# Mutating an antibody Fv against a MarR family regulator

## The starting design

The starting design is an antibody Fv that lies across several helices, a strand and adjoining loops of its target, a MarR family winged helix-turn-helix transcriptional regulator from an unclassified Demequina. All structures and effects on binding described here are computational predictions, and they may be mistaken.

Target sequence, possibly one domain of the protein: MTGTDVPDEIRESLETVDGAVMSLRRFASSARPDQTAGGDRLEMSTVLVVDAVSRHGGRATVGAVATELHVVSTTATRLVDRAETAGMVTREASPDDGRRVEVLLTRRGRELDAQALDFRVERLSTLLADWDPARIARFAADLAQFAEAAEAQQRERGTR

Starting design: VH: EVQLVESGAEVKKPGSSVKVSCKASGGVFSYLQITWVRQAPGQGLEWVGGFLIRYGIRNYAQKFQGRVTITADESTSTAYMELTSLTSEDTAVYYCARQLIHHFGALDPWGQGTLVTVSS VL: DIQLTQSPSSLSASVGDRVTITCQASQDGDGYLNWYQQKPGKAPNLLIYDDSRLRTGVPSRFRGSGSGTDFTFTISSLQPEDIATYYCQQDDNGRLTFGQGTRLEIK

Numbering runs sequentially along each chain rather than by an antibody scheme. Binder residues carry the label VH or VL.

CDR-H1 rests on the target helix bearing Ala141, Ala144 and Glu148, while CDR-H2 meets target Arg55, His56, Glu68 and Glu151. CDR-H3 sits among target Ser54, Leu105, Arg110, Asp113 and Leu117. The VL loops gather around target Arg107 and extend to Leu104 and Asp118. Each design is compared with the parent sequence, the best one found up to that point.

## VH Arg54 to Thr and VH Tyr55 to Trp

Mutating VH Arg54 to Thr and VH Tyr55 to Trp gives a design that underperforms in silico. In the parent, these CDR-H2 residues supply a salt bridge to target Glu151 and a ring that packs on target Arg55, His56 and Glu68, hydrogen bonding to the last. Threonine lacks the charge and tryptophan the hydroxyl. Either loss could matter, but no reliable pose emerges to distinguish them.

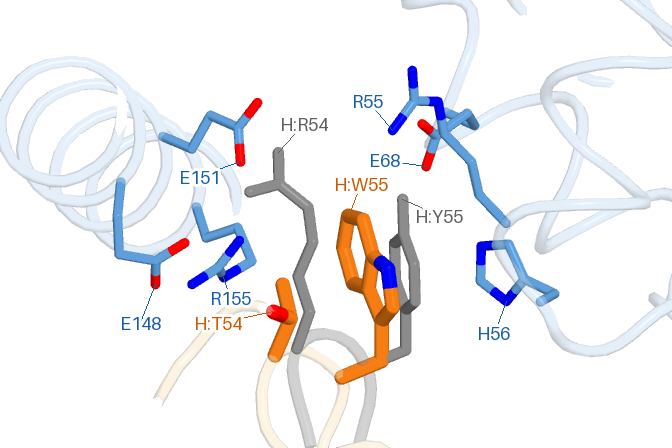
VH Arg54 to Thr and Tyr55 to Trp near target Arg55, His56, Glu68 and Glu151, with old side chains gray, new ones orange and target residues blue. In every panel, a dashed line is a polar contact in that particular model; the discussion ignores those that don't recur across predictions.

## VH Val28 to Glu and VH Tyr31 to Phe

With VH Val28 changed to Glu and VH Tyr31 to Phe, the Fv underperforms the parent sequence in silico. Both original CDR-H1 residues pack on target Ala144, and the valine also on Ala141. A carboxylate is plausibly a poor partner for these methyl groups, although the mutant's placement is too uncertain to confirm this.

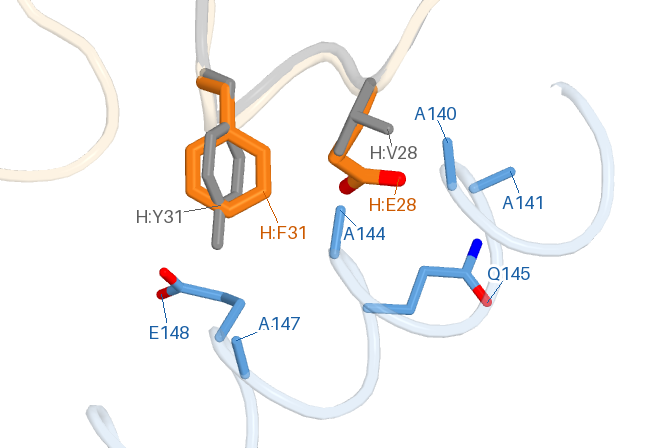
VH Val28 to Glu and Tyr31 to Phe beside target Ala141, Ala144 and Glu148.

## VH Leu52 to Asp and VH Tyr55 to Thr

The combination of VH Leu52 to Asp and VH Tyr55 to Thr underperforms in silico. Both parent residues lie against target His56, so shortening them together may leave that ring poorly covered. This remains conjecture, as the complex cannot be modelled with confidence.

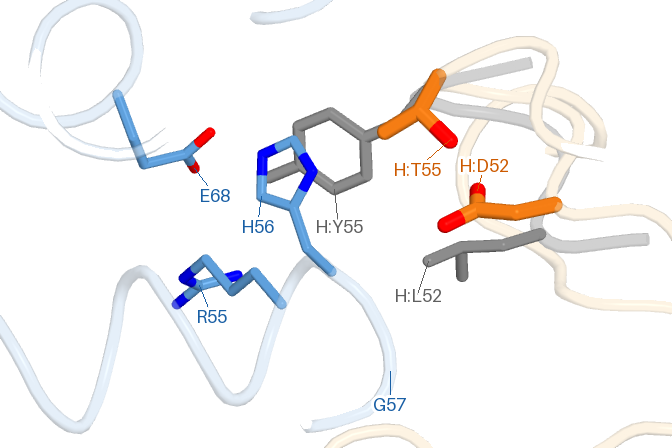
VH Leu52 to Asp and Tyr55 to Thr with target Arg55, His56 and Glu68.

## VH Ile57 to Thr and VH His102 to Asp

A design carrying VH Ile57 to Thr and VH His102 to Asp underperforms in silico. The isoleucine only grazes target His56, whereas the CDR-H3 histidine hydrogen bonds to target Ser54 and Asp113 and packs on Leu117. An aspartate here might be repelled by target Asp113, though there is no dependable structure to inspect.

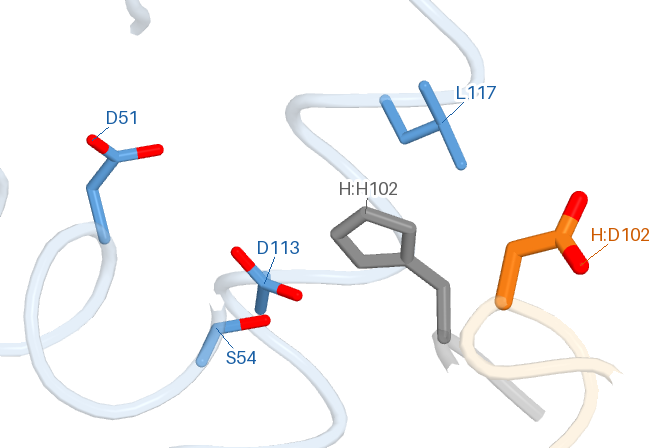
VH His102 to Asp among target Asp51, Ser54, Asp113 and Leu117.

## VH Arg54 to Asn and VL Asp51 to Gly

Replacing VH Arg54 with Asn and VL Asp51 with Gly makes the Fv underperform in silico. Each mutation removes a charged partner, for target Glu151 and Arg107 respectively. Losing these salt bridges is a likely cost, but the new binding mode is unresolved.

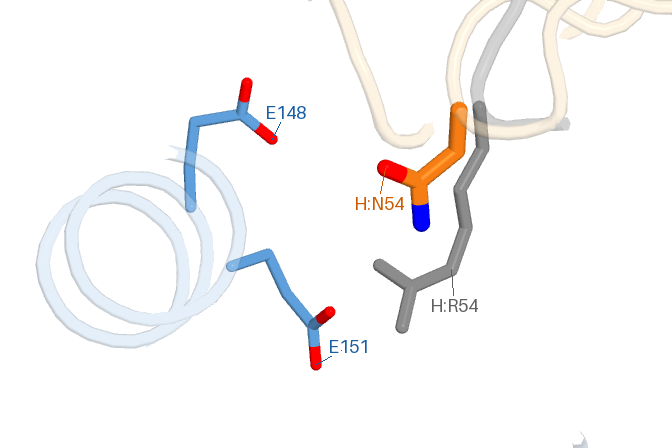
VH Arg54 to Asn facing target Glu148 and Glu151.

## VH Tyr55 to Trp and VL Asn93 to Asp

VH Tyr55 to Trp, now paired with VL Asn93 to Asp, underperforms in silico. The tyrosine's hydroxyl, a partner for target Glu68, is removed, and a charge appears where CDR-L3 packed on target Leu104. Without a trustworthy pose, the result cannot be assigned to either mutation.

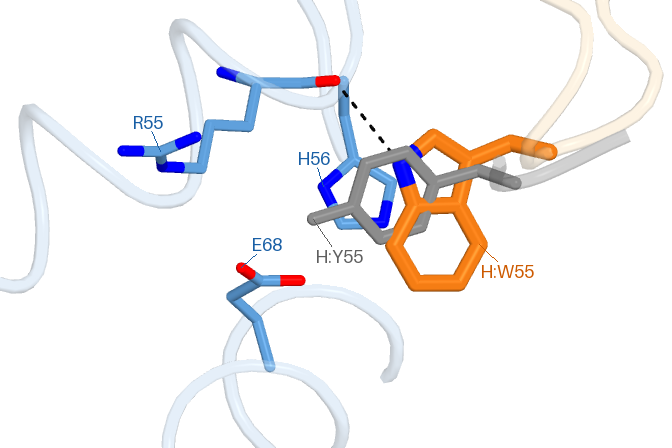
VH Tyr55 to Trp next to target Arg55, His56 and Glu68.

## VH Ser30 to Arg and VH Tyr55 to Asn

Introducing VH Ser30 to Arg with VH Tyr55 to Asn yields a design that outperforms the parent sequence in silico and replaces it. The serine's hydrogen bond to target Glu148 becomes a salt bridge with added packing, although target Arg155 brings a like charge close.

The asparagine gives up the tyrosine's contacts with target Arg55 and Glu68, but packs on and hydrogen bonds to His56. VH Arg54 now also pairs with target Glu68, perhaps because the ring has vacated that space. Better charge pairing is a reasonable explanation, though the mutations' contributions are not separated.

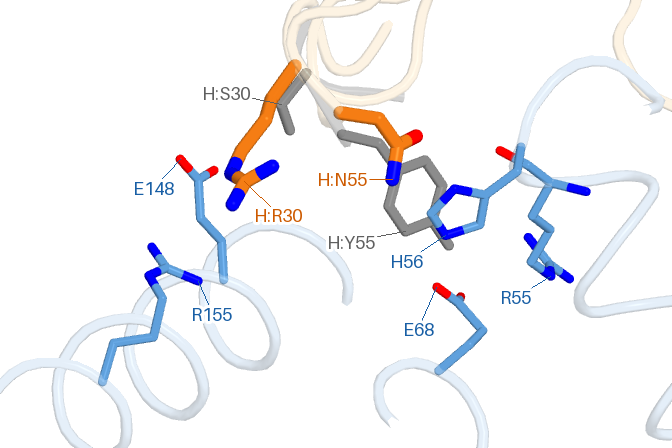
VH Ser30 to Arg and Tyr55 to Asn with target His56, Glu68, Glu148 and Arg155.

## VH Phe104 to Ala and VH Ala106 to Val

VH Phe104 to Ala together with VH Ala106 to Val outperforms in silico, and both mutations are carried forward. The phenylalanine packed on target Leu105 and Arg110, while the alanine merely brushes Arg110. VH position 106 makes no persistent target contact in either form, and VH His102 loses its hydrogen bond to target Ser54. The contacts therefore do not explain the gain; a change in how CDR-H3 settles is one possibility.

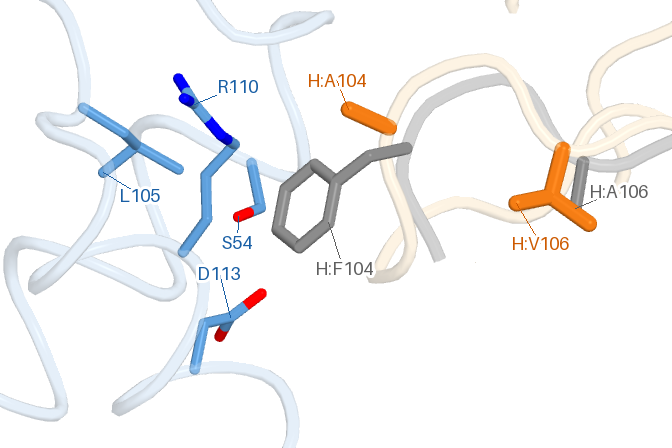
VH Phe104 to Ala and Ala106 to Val with target Ser54, Leu105, Arg110 and Asp113.

## VH Asn55 to Ser and VL Arg95 to His

Changing VH Asn55 to Ser and VL Arg95 to His leaves the design about level with the parent sequence in silico, so the parent is retained. The serine trades a hydrogen bond to target His56 for one to the backbone of target Arg55, and neither residue at VL position 95 steadily engages the target. Either small polar side chain appears to serve at VH position 55.

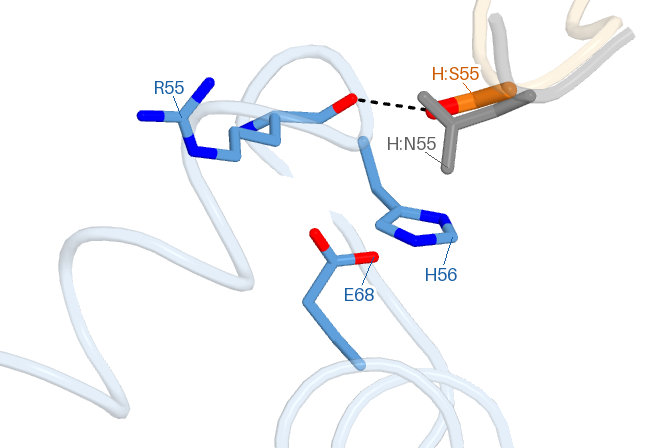
VH Asn55 to Ser beside target Arg55, His56 and Glu68.

## VH Arg54 to Asn and VL Tyr32 to Trp

When VH Arg54 becomes Asn and VL Tyr32 becomes Trp, the design underperforms in silico. The arginine's salt bridges to target Glu68 and Glu151 vanish with no lasting contact in their place. The tryptophan keeps the tyrosine's packing on target Arg107 and Arg110 and adds Glu111. Elsewhere, VH Asn55 gains a hydrogen bond to the backbone of target Arg55, while VH Ile101 stops packing on that residue. The lost charge is the likelier cause, consistent with both earlier replacements of VH Arg54.

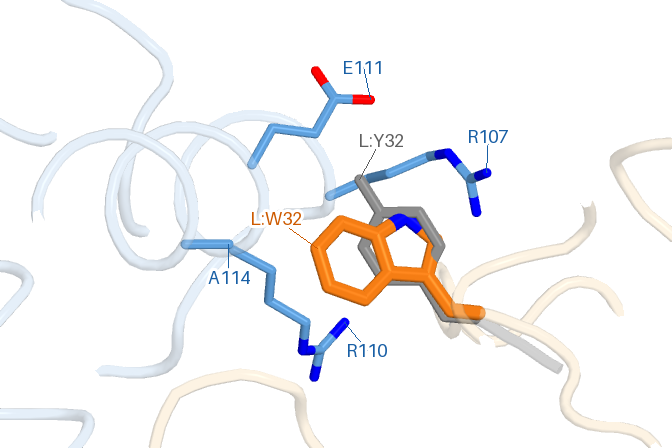
VL Tyr32 to Trp against target Arg107, Arg110 and Glu111.

## VH Ile57 to Thr and VH Ile101 to Gln

The design with VH Ile57 to Thr and VH Ile101 to Gln underperforms in silico by a wide margin. In the parent, these isoleucines pack on target His56 and Arg55 respectively. The threonine has no stable contact, and the glutamine only skims target Ser54 and Arg55. Although polar, these target residues offer a ring face and an aliphatic stem, which seem to prefer nonpolar cover.

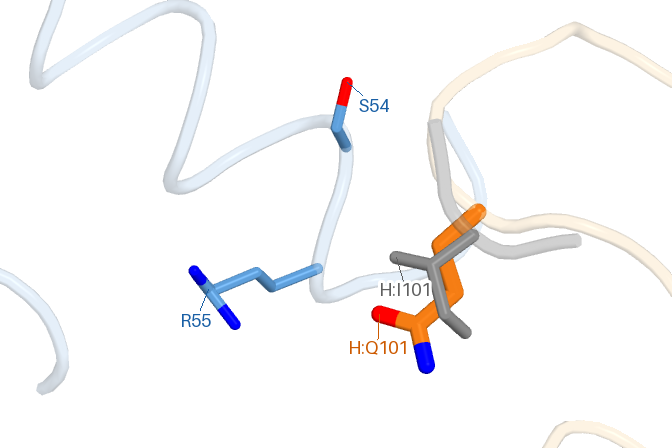
VH Ile101 to Gln near target Ser54 and Arg55.

## VH Leu52 to Met and VL Arg53 to Tyr

Pairing VH Leu52 to Met with VL Arg53 to Tyr produces an Fv that underperforms in silico. Methionine extends the leucine's packing from target His56 to Arg55 and Gly57, and VH Asn55 gains a hydrogen bond to the target backbone. However, the CDR-L2 tyrosine replaces a salt bridge to target Asp118 with no sustained contact, and VL Asn93 ceases to pack on target Leu104. These losses may outweigh the broader packing.

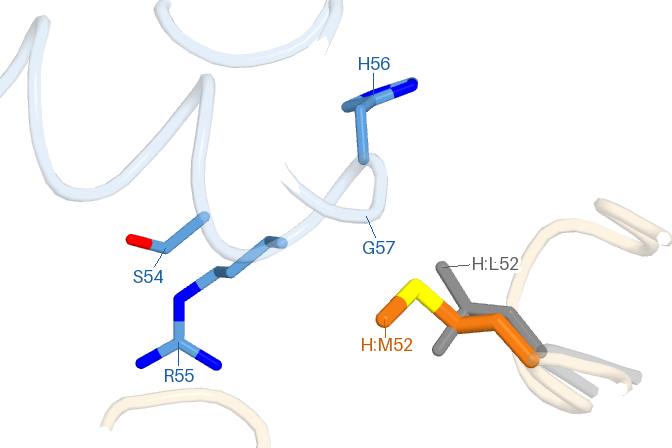
VH Leu52 to Met with target Arg55, His56 and Gly57.

## VL Gly31 to Thr and VL Tyr32 to Phe

With VL Gly31 mutated to Thr and VL Tyr32 to Phe, the design outperforms in silico and becomes the parent sequence. The threonine preserves the glycine's backbone hydrogen bond to target Arg107, and the phenylalanine adds target Glu111 to the packing on Arg107 and Arg110. Neighbouring VL Asp30 loses its backbone hydrogen bond to target Arg110, but gains packing on Thr106 and a backbone-to-backbone bond with Arg107.

Tryptophan also reached target Glu111 in a design that underperformed, so that contact alone guarantees nothing. A better fit of CDR-L1 as a whole may be responsible.

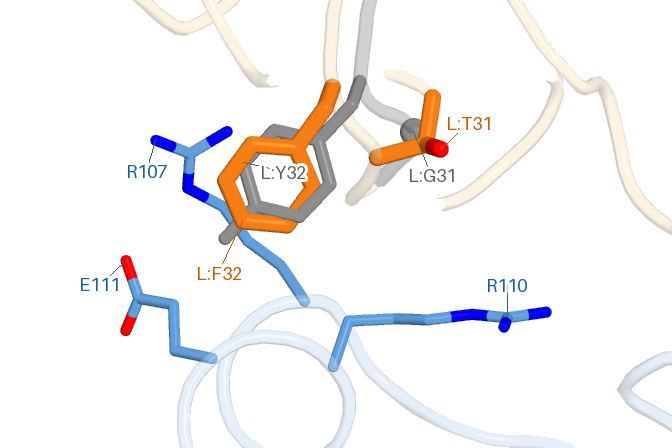
VL Gly31 to Thr and Tyr32 to Phe alongside target Arg107, Arg110 and Glu111.

## VH Arg30 to Asn and VL Asp30 to His

VH Arg30 to Asn combined with VL Asp30 to His underperforms in silico. The arginine, which in this parent pairs with target Glu148 and Glu151, gives way to an asparagine that scarcely reaches Glu148. The aspartate's packing and hydrogen bonds around target Thr106 and Arg107 likewise dwindle to glancing contacts. Both sites lose charge complementarity, and either could account for the decline.

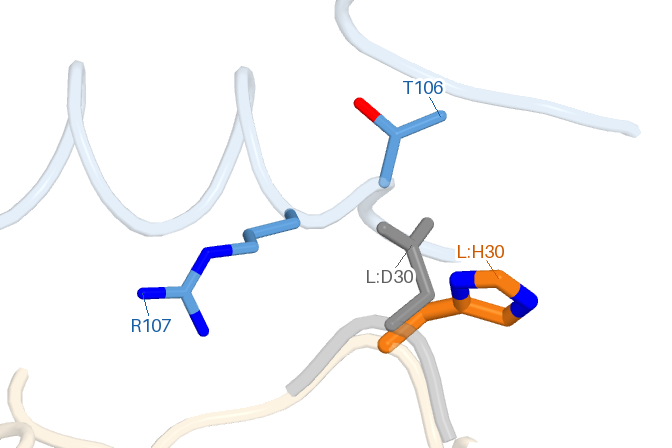
VL Asp30 to His by target Thr106 and Arg107.

## VL Asp30 to Glu and VL Asn93 to Tyr

Mutating VL Asp30 to Glu and VL Asn93 to Tyr gives a design that outperforms in silico, and it is adopted as the parent sequence. The glutamate retains the packing on target Thr106 and a hydrogen bond to the Arg107 backbone, while its own backbone now bonds to target Arg110 in place of Arg107.

The asparagine offered a backbone hydrogen bond to target Arg59. The tyrosine instead spreads over target Gly58, Arg59, Leu104 and Leu105 and hydrogen bonds to the Leu105 backbone. Elsewhere, VH Asn55 bonds to the backbone of target Arg55, and VH Arg30 loses target Glu151. The ring's broad contact is the most evident source of the gain, though it is not tested alone.

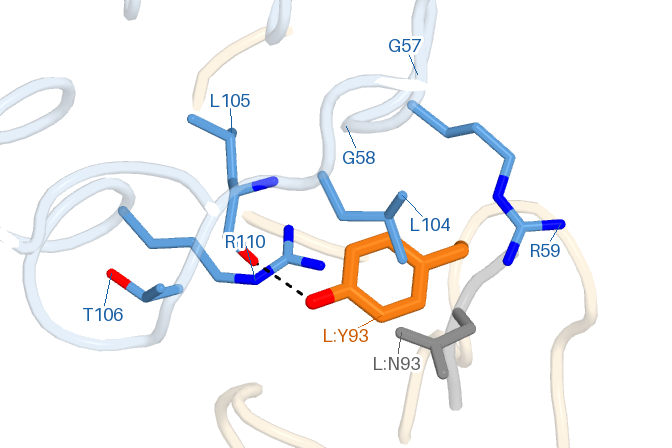
VL Asn93 to Tyr among target Gly58, Arg59, Leu104 and Leu105.

## VH His102 to Gly and VL Thr31 to Ala

Trimming VH His102 to Gly and VL Thr31 to Ala causes the Fv to underperform in silico. The histidine packed on target Arg55, Asp113 and Leu117 and hydrogen bonded to Asp113, whereas glycine makes only marginal contact. VL position 31 loses its backbone hydrogen bond to target Arg107, and VH Ala104 its packing on target Arg110. VH Asn55 switches its hydrogen bonding to target His56 and Glu68, and VL Asp91 pairs with target Arg110, but these adjustments apparently do not compensate.

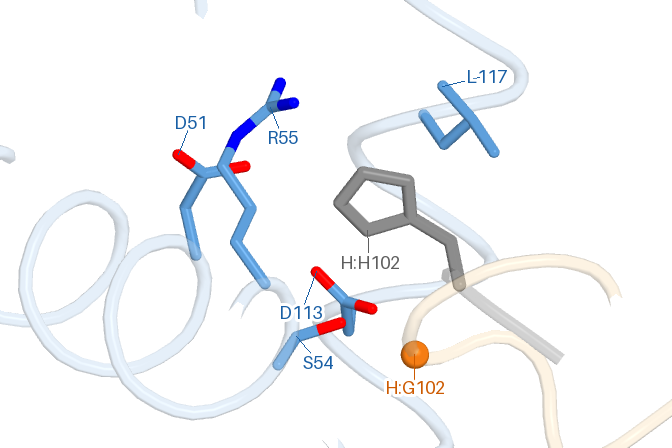
VH His102 to Gly with target Ser54, Arg55, Asp113 and Leu117.

## The resulting design and what the target asks of a binder

The best design overall is the one that introduced VL Glu30 and Tyr93. It also inherits VH Arg30, Asn55, Ala104 and Val106, and VL Thr31 and Phe32. It far outperforms the starting design in silico, with a confidently predicted interface.

Final design: VH: EVQLVESGAEVKKPGSSVKVSCKASGGVFRYLQITWVRQAPGQGLEWVGGFLIRNGIRNYAQKFQGRVTITADESTSTAYMELTSLTSEDTAVYYCARQLIHHAGVLDPWGQGTLVTVSS VL: DIQLTQSPSSLSASVGDRVTITCQASQDGETFLNWYQQKPGKAPNLLIYDDSRLRTGVPSRFRGSGSGTDFTFTISSLQPEDIATYYCQQDDYGRLTFGQGTRLEIK

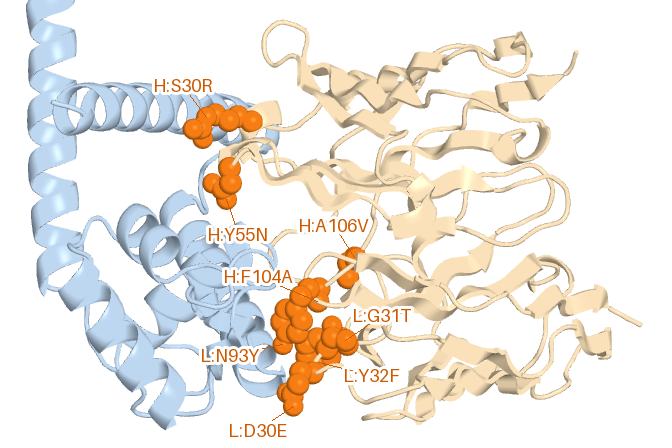
The whole final complex, with the target pale blue, the binder pale orange and side chains that differ from the start shown as orange spheres.

Because every design changes two residues, preferences at single positions are inferences. The predictions favor long, positive side chains at VH positions 30 and 54, facing target Glu148, Glu68 and Glu151. Around target Arg55 and His56, they favor nonpolar cover from VH Leu52, Ile57 and Ile101, with a small polar residue at VH position 55. VH His102 suits target Asp113 and Leu117, VH Val28 and Tyr31 cover target Ala144, and VH position 104 can be small.

On the VL side, the predictions favor acidic residues at positions 30 and 51 near target Arg107, backbone hydrogen bonding from Thr31, and Phe32 against target Arg107, Arg110 and Glu111. VL Tyr93 suits the patch from target Gly58 and Arg59 to Leu104 and Leu105, offering both a ring and a hydrogen bond.

The predictions argue against removing salt-bridge partners, making the isoleucines polar, stripping VH His102 of its side chain, or placing carboxylates against nonpolar patches or target Asp113.